Scientist: The target is a YdhG-like domain-containing protein from an unclassified Sphingopyxis. The site is a mostly helical surface with adjoining loops, and our binder is a nanobody.

Target sequence: MSGQNEVDRFFETLSHPLKAEMEKTREIIMAASPQLTETVKWGGPSFEYRETLATFSPRVKDCVALVFHDGEPFMERFPFLEAGPKGKAYAKFRSMEDVERHRSDLGALVTAFVLNMESV

Starting nanobody: QVQLQESGGGLVQPGGSLRLSCAASGFTVSDYWMSWVRQAPGEGREWVSSITPGGGYTFYADSVKGRFTIARDNVKNTLYLLMDSLKSDDTAVYYCARFDWKEKTISWGQGTQVTVSS

Predicted starting complex, target first:
């Protein structure tokens, strides 16, 4: 889909110390599957296939914070994830180098989520 | 100009093996998520396997896990699917595919026929 969407508008107005890092993270996520869609929920960009997989938390200013809503089952395979409450897991990136270092892992996690949802 | 050319298909008995190749031009295979997708007669397309940019991770549909291996040769710019323990249910045209998120497009080859029959 070409043209400007809701997430594009979110980034146009975003004031965040790690905005560029967040935009790169979005790119990596969306490149991992043609089946993903993106929207804004709970004040942040959200990525969906059938249900919401992950949402940015832009209120966190010292990193790019991305919550995987059902991320707990993936933590053993993807150890860069940090535990969150109620089955959630977080990815946190603190620089562009940090985002690029985790590019393959992040993309693979998103692909694994999409595939898990197809099997249910 | 993005081009994908599959080869290596054929007729094989159940339990046999094949290696499919996908020669790519106009882009670098290791920069993209690359996939194998198959289509049996009268069916929709079914995802088979994917490999990440840089090749750190591989993924397989449950129906082929343990029997198929996706691989890449960066010198030849070629994607492979090594298929072992073939079953009649594996009969399909096999396509290699590249997804470009910025253009919102999937590039496909013309496909190669795999037929598993006794």

Colleague: All structures and shifts in binding here are computed, not measured. Numbering runs sequentially along each chain, without an antibody scheme. Each candidate changes the incumbent, the best nanobody so far.

Scientist: Does F59D+K104L raise, lower or preserve binding?

Colleague: It lowers predicted binding sharply. F59 in CDR2 rests against target A108, T111, A112 and L115, while K104 in CDR3 has no stable contact. The candidate has no reliable pose. Aspartate probably suits that largely nonpolar patch poorly, though neither change is isolated.

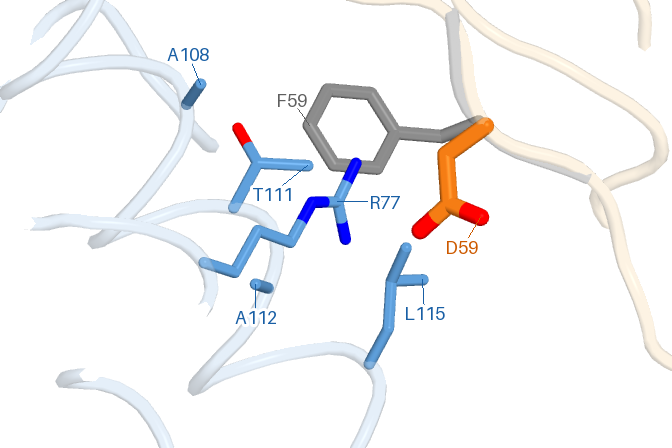
F59D overlaid on the incumbent's pose near target A108, T111 and L115, with the old side chain gray, the new orange and target residues blue. Dashes in these pictures mark polar contacts in a single prediction; the text follows the consensus of the predictions, so the two can differ.

Scientist: Sort W33L+Y57H: stronger binder, weaker binder or no change?

Colleague: A much weaker predicted binder, with no dependable placement. W33 in CDR1 touches target A32. Y57 in CDR2 contacts target F78, S104, D105 and A108, hydrogen-bonding to D105. Shrinking both aromatics may sacrifice too much contact.

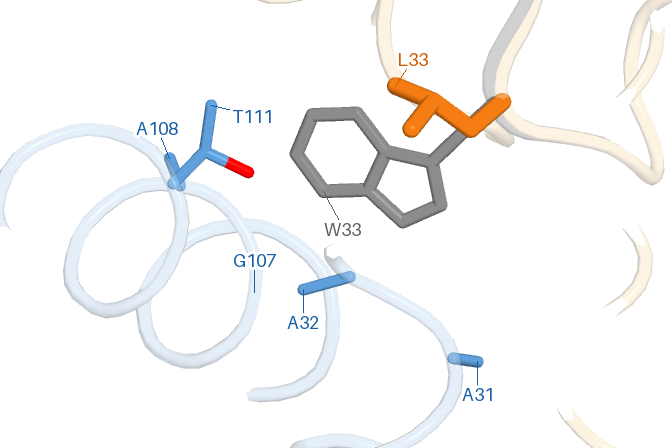
W33L overlaid on the incumbent's pose near target A32 and T111.

Scientist: If I introduce F99Y+W101F, does binding go down?

Colleague: Yes, it is predicted to drop. In CDR3, F99 covers target A31, S33 and P34, and W101 covers target E27, M30 and A31. The new pose is uncertain, but staying aromatic seems insufficient.

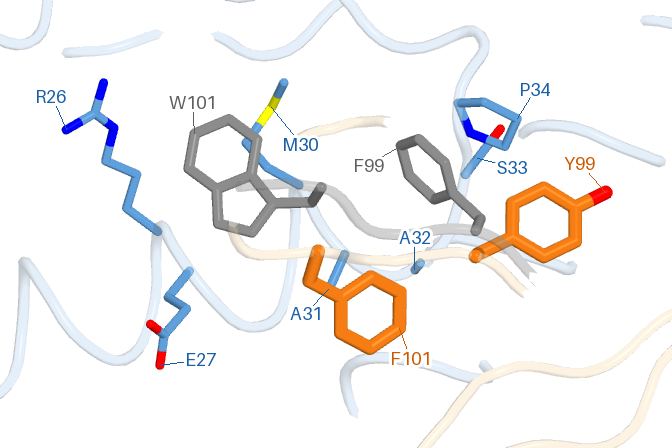
F99Y+W101F overlaid on the incumbent's pose near target E27, M30 and P34.

Scientist: With T58W+F99I, does the binder become less sticky?

Colleague: Yes, far less in the prediction, with no settled pose. T58 in CDR2 has no consistent contact. Added bulk there, or losing the ring against target P34, could be responsible.

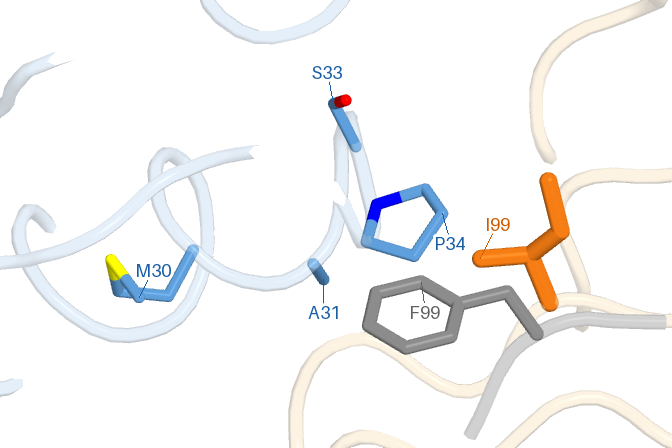
F99I overlaid on the incumbent's pose near target A31, S33 and P34.

Scientist: Pick the word for W33F+F59Y: stronger or weaker?

Colleague: Weaker, as modelled. The ring beside target A32 shrinks, and the ring facing target A112 and L115 gains a hydroxyl that may be costly to bury. Without a trustworthy pose, the cause stays open.

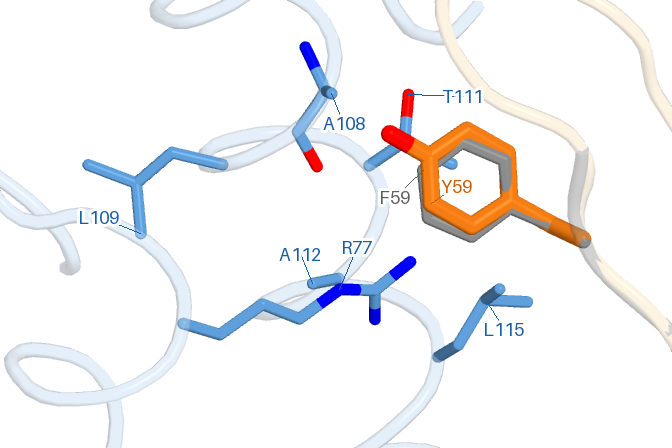
F59Y overlaid on the incumbent's pose near target A108, A112 and L115.

Scientist: Is W33Y+F99W favourable or unfavourable?

Colleague: Favourable for predicted binding, so it becomes the incumbent. Y33 keeps target A32 and adds T111. W99 retains the phenylalanine's contacts and hydrogen-bonds to the target backbone at M30 and S33, although binder W101 loses target A31. Tryptophan offers a broader ring and an NH donor.

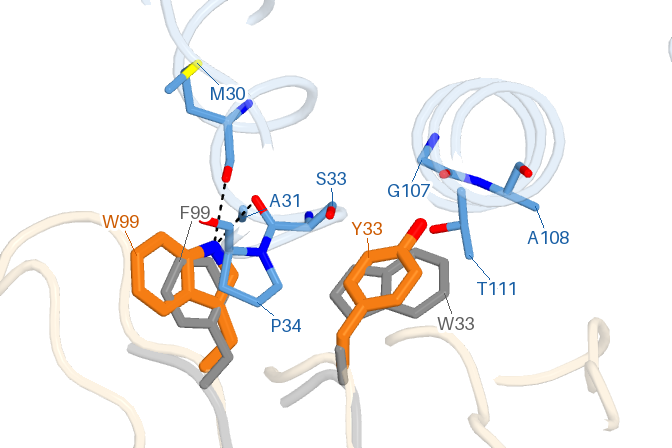
W33Y+F99W with target M30, S33, P34 and T111.

Scientist: Does Y57H+W99D raise, lower or preserve binding?

Colleague: It greatly lowers expected binding and leaves the pose unresolved. It replaces the tyrosine bonded to target D105 and the tryptophan lying over target A31 and P34. Small, charged aspartate is probably a poor substitute for that ring.

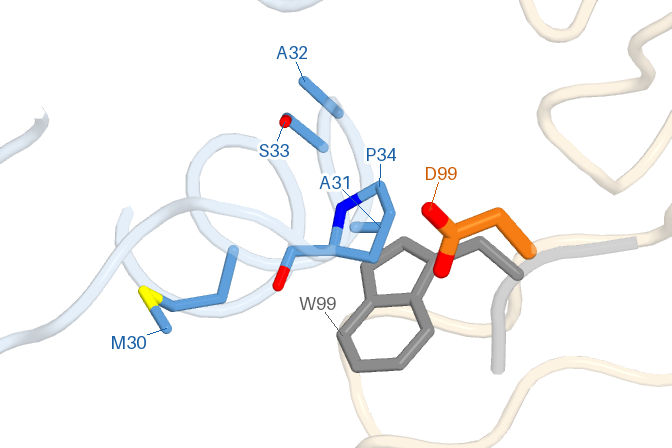
W99D overlaid on the incumbent's pose near target M30, S33 and P34.

Scientist: Which bin for W99F: stronger, weaker or no change?

Colleague: Weaker, by prediction. F99 still meets target A31, S33 and P34, but the backbone hydrogen bonds vanish, and binder W101 trades target R26 for A31. This lone reversal supports keeping W99, plausibly for those bonds.

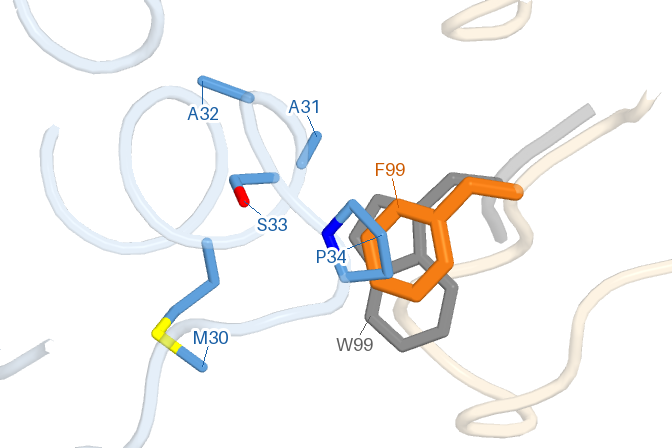
W99F with target M30, A31, S33 and P34.

Scientist: So if I introduce Y33W+G54D, does binding go down?

Colleague: No, predicted binding rises greatly, and both changes carry forward. W33 adds target G107 and A108 to A32 and T111. In CDR2, D54 hydrogen-bonds to target S104, where glycine had no lasting contact. Binder W99 loses its bond to target S33. The wider ring, the new bond or both may explain the gain.

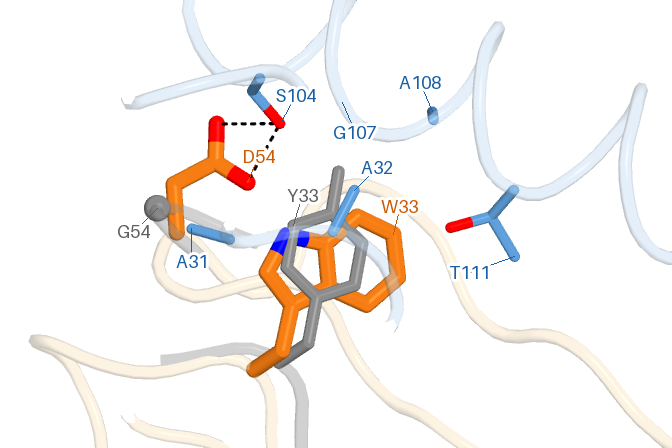
Y33W+G54D with target A32, S104, G107, A108 and T111.

Scientist: Does W33L+W99H make the binder less sticky?

Colleague: Yes, much less, as computed, and no clear pose emerges. W33 spans target A32 to T111 across the site, while W99 bonds to the backbone of target M30. Smaller replacements probably cannot fill the same space.

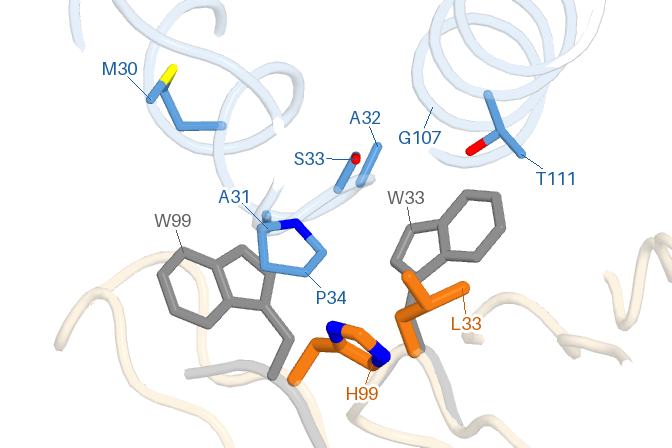
W33L+W99H overlaid on the incumbent's pose near target M30, A32, P34 and T111.

Scientist: Stronger or weaker for Y57P+W101L?

Colleague: Far weaker in the prediction, without a credible placement. Proline removes the side chain facing target D105 and may distort CDR2. Leucine offers less surface than W101 lays against target R26, E27 and M30.

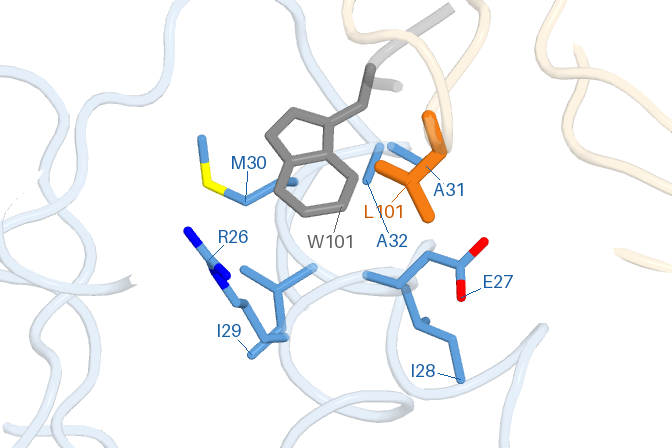
W101L overlaid on the incumbent's pose near target R26, E27 and M30.

Scientist: State whether W33L+W101F is favourable or unfavourable.

Colleague: Strongly unfavourable for modelled binding. L33 only grazes the target, and F101 holds target M30 and gains A31 but loses R26 and E27. Binder D54 also loses its bond to target S104. Binder T52 gains contact with target A108, and binder G55 and W99 gain hydrogen bonds to target S104 and S33 respectively, apparently without compensating.

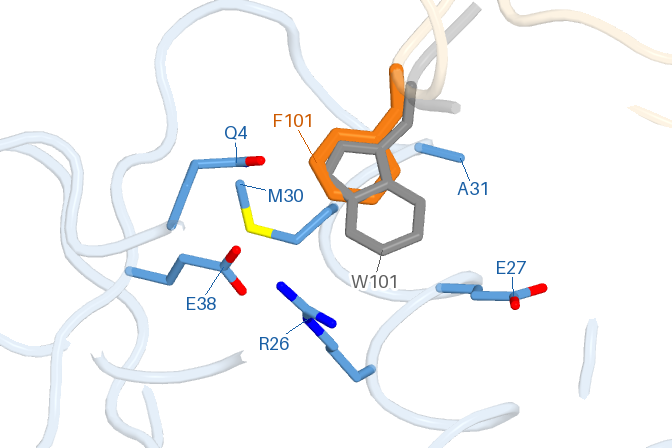
W101F with target R26, E27, M30 and A31.

Scientist: Does D54R+F59N raise, lower or preserve binding?

Colleague: It lowers computed binding steeply, and the pose is doubtful. A long, positive side chain replaces the short acceptor for target S104, while a polar amide replaces the ring on target A108, T111 and L115. Either could hurt.

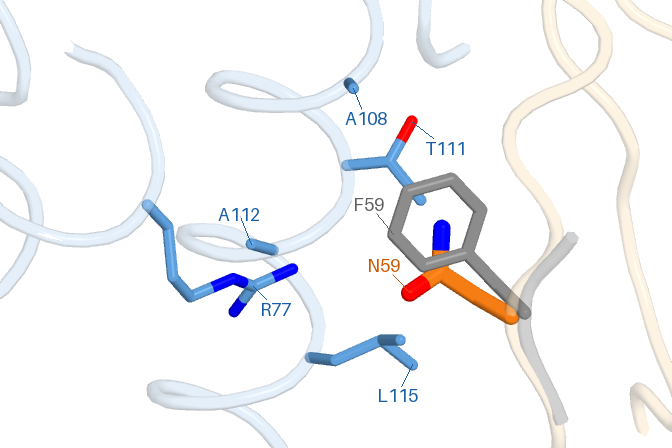
F59N with target A108, T111 and L115.

Scientist: Sort T52S: stronger binder, weaker binder or no change?

Colleague: A stronger predicted binder, and the new incumbent. T52 in CDR2 only brushes target S104 and A108, and serine, a methyl group smaller, brushes just S104. These contacts do not explain the gain.

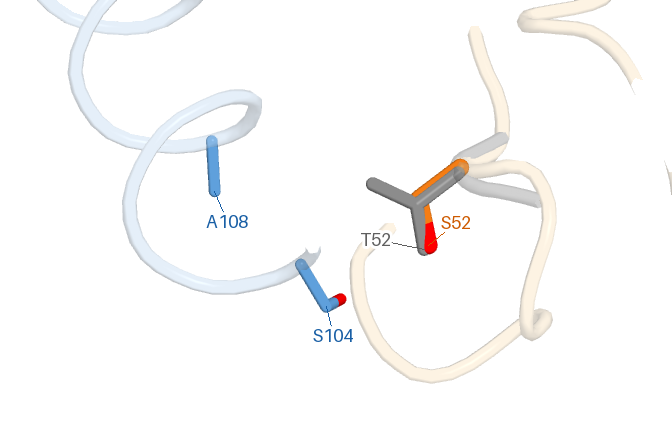
T52S with target S104 and A108.

Scientist: If I introduce S52R+Y57F, does binding go down?

Colleague: Yes, a large drop is predicted, with no firm pose. Arginine may crowd the space beside target S104, and phenylalanine lacks a hydroxyl to bond with target D105. Their effects cannot be separated here.

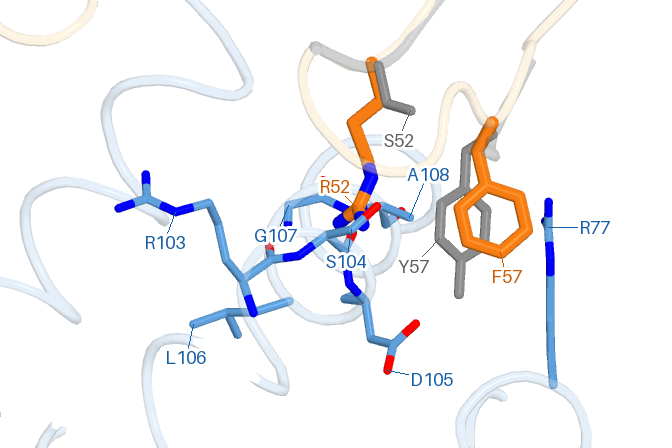
S52R+Y57F overlaid on the incumbent's pose near target S104, D105 and A108.

Scientist: With W33V, does the binder become less sticky?

Colleague: Yes, far less, as modelled. W33 reaches target A32, G107, A108 and T111, whereas valine merely skims A31 and A32. Binder F59 also loses target A112. This single change suggests that hydrophobicity is not enough without reach.

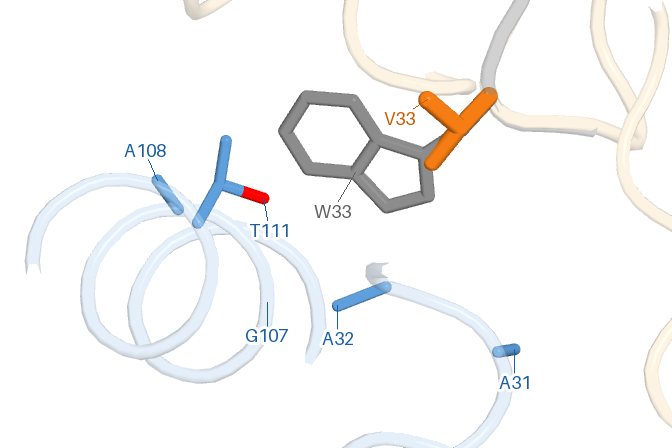
W33V with target A32, G107, A108 and T111.

Scientist: Pick the word for W33M+F59W: stronger or weaker?

Colleague: Much weaker, by prediction. M33 retains only target T111. W59 keeps target A108, T111 and L115 but loses R77 and A112, both touched by the incumbent's F59. The larger ring does not rescue the pair, though its own effect is unknown.

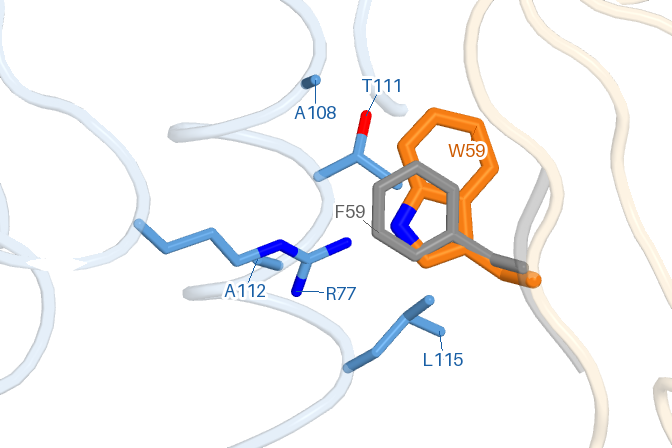
F59W with target R77, A108, T111, A112 and L115.

Scientist: Which design comes out best overall?

Colleague: The one carrying T52S+G54D+F99W, predicted to bind far better than the start, with a confidently modelled interface.

Final nanobody: QVQLQESGGGLVQPGGSLRLSCAASGFTVSDYWMSWVRQAPGEGREWVSSISPDGGYTFYADSVKGRFTIARDNVKNTLYLLMDSLKSDDTAVYYCARWDWKEKTISWGQGTQVTVSS

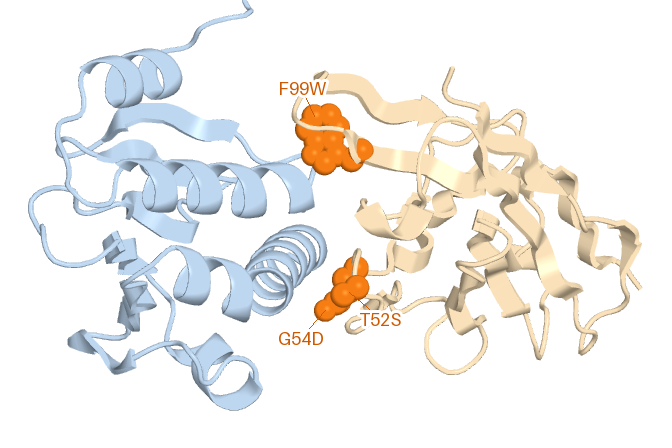
The final complex, with the target pale blue, the binder pale orange and the side chains of T52S+G54D+F99W as orange spheres.

Scientist: What does this target want from a binder?

Colleague: The predictions favour broad aromatic side chains over its alanine-rich surface, supported by hydrogen bonds. Single changes support binder W33, bridging target A32 and the helix bearing A108 and T111; binder W99, covering target P34 and bonding to nearby backbone; and a small serine at binder position 52.

Evidence for the rest comes from paired changes. It favours a short acceptor, D54, for target S104, and a hydroxyl-bearing ring, Y57, for target D105. It also favours nonpolar F59 against target A112 and L115, and broad W101 across target R26, E27 and M30. Binder W47 and I106 touch target L115 and P34 respectively, but are never varied.

The predictions argue against shrinking the interface tryptophans and, less directly, against polar residues at binder position 59 or arginine at 52 or 54. Even swapping one aromatic for another can be costly.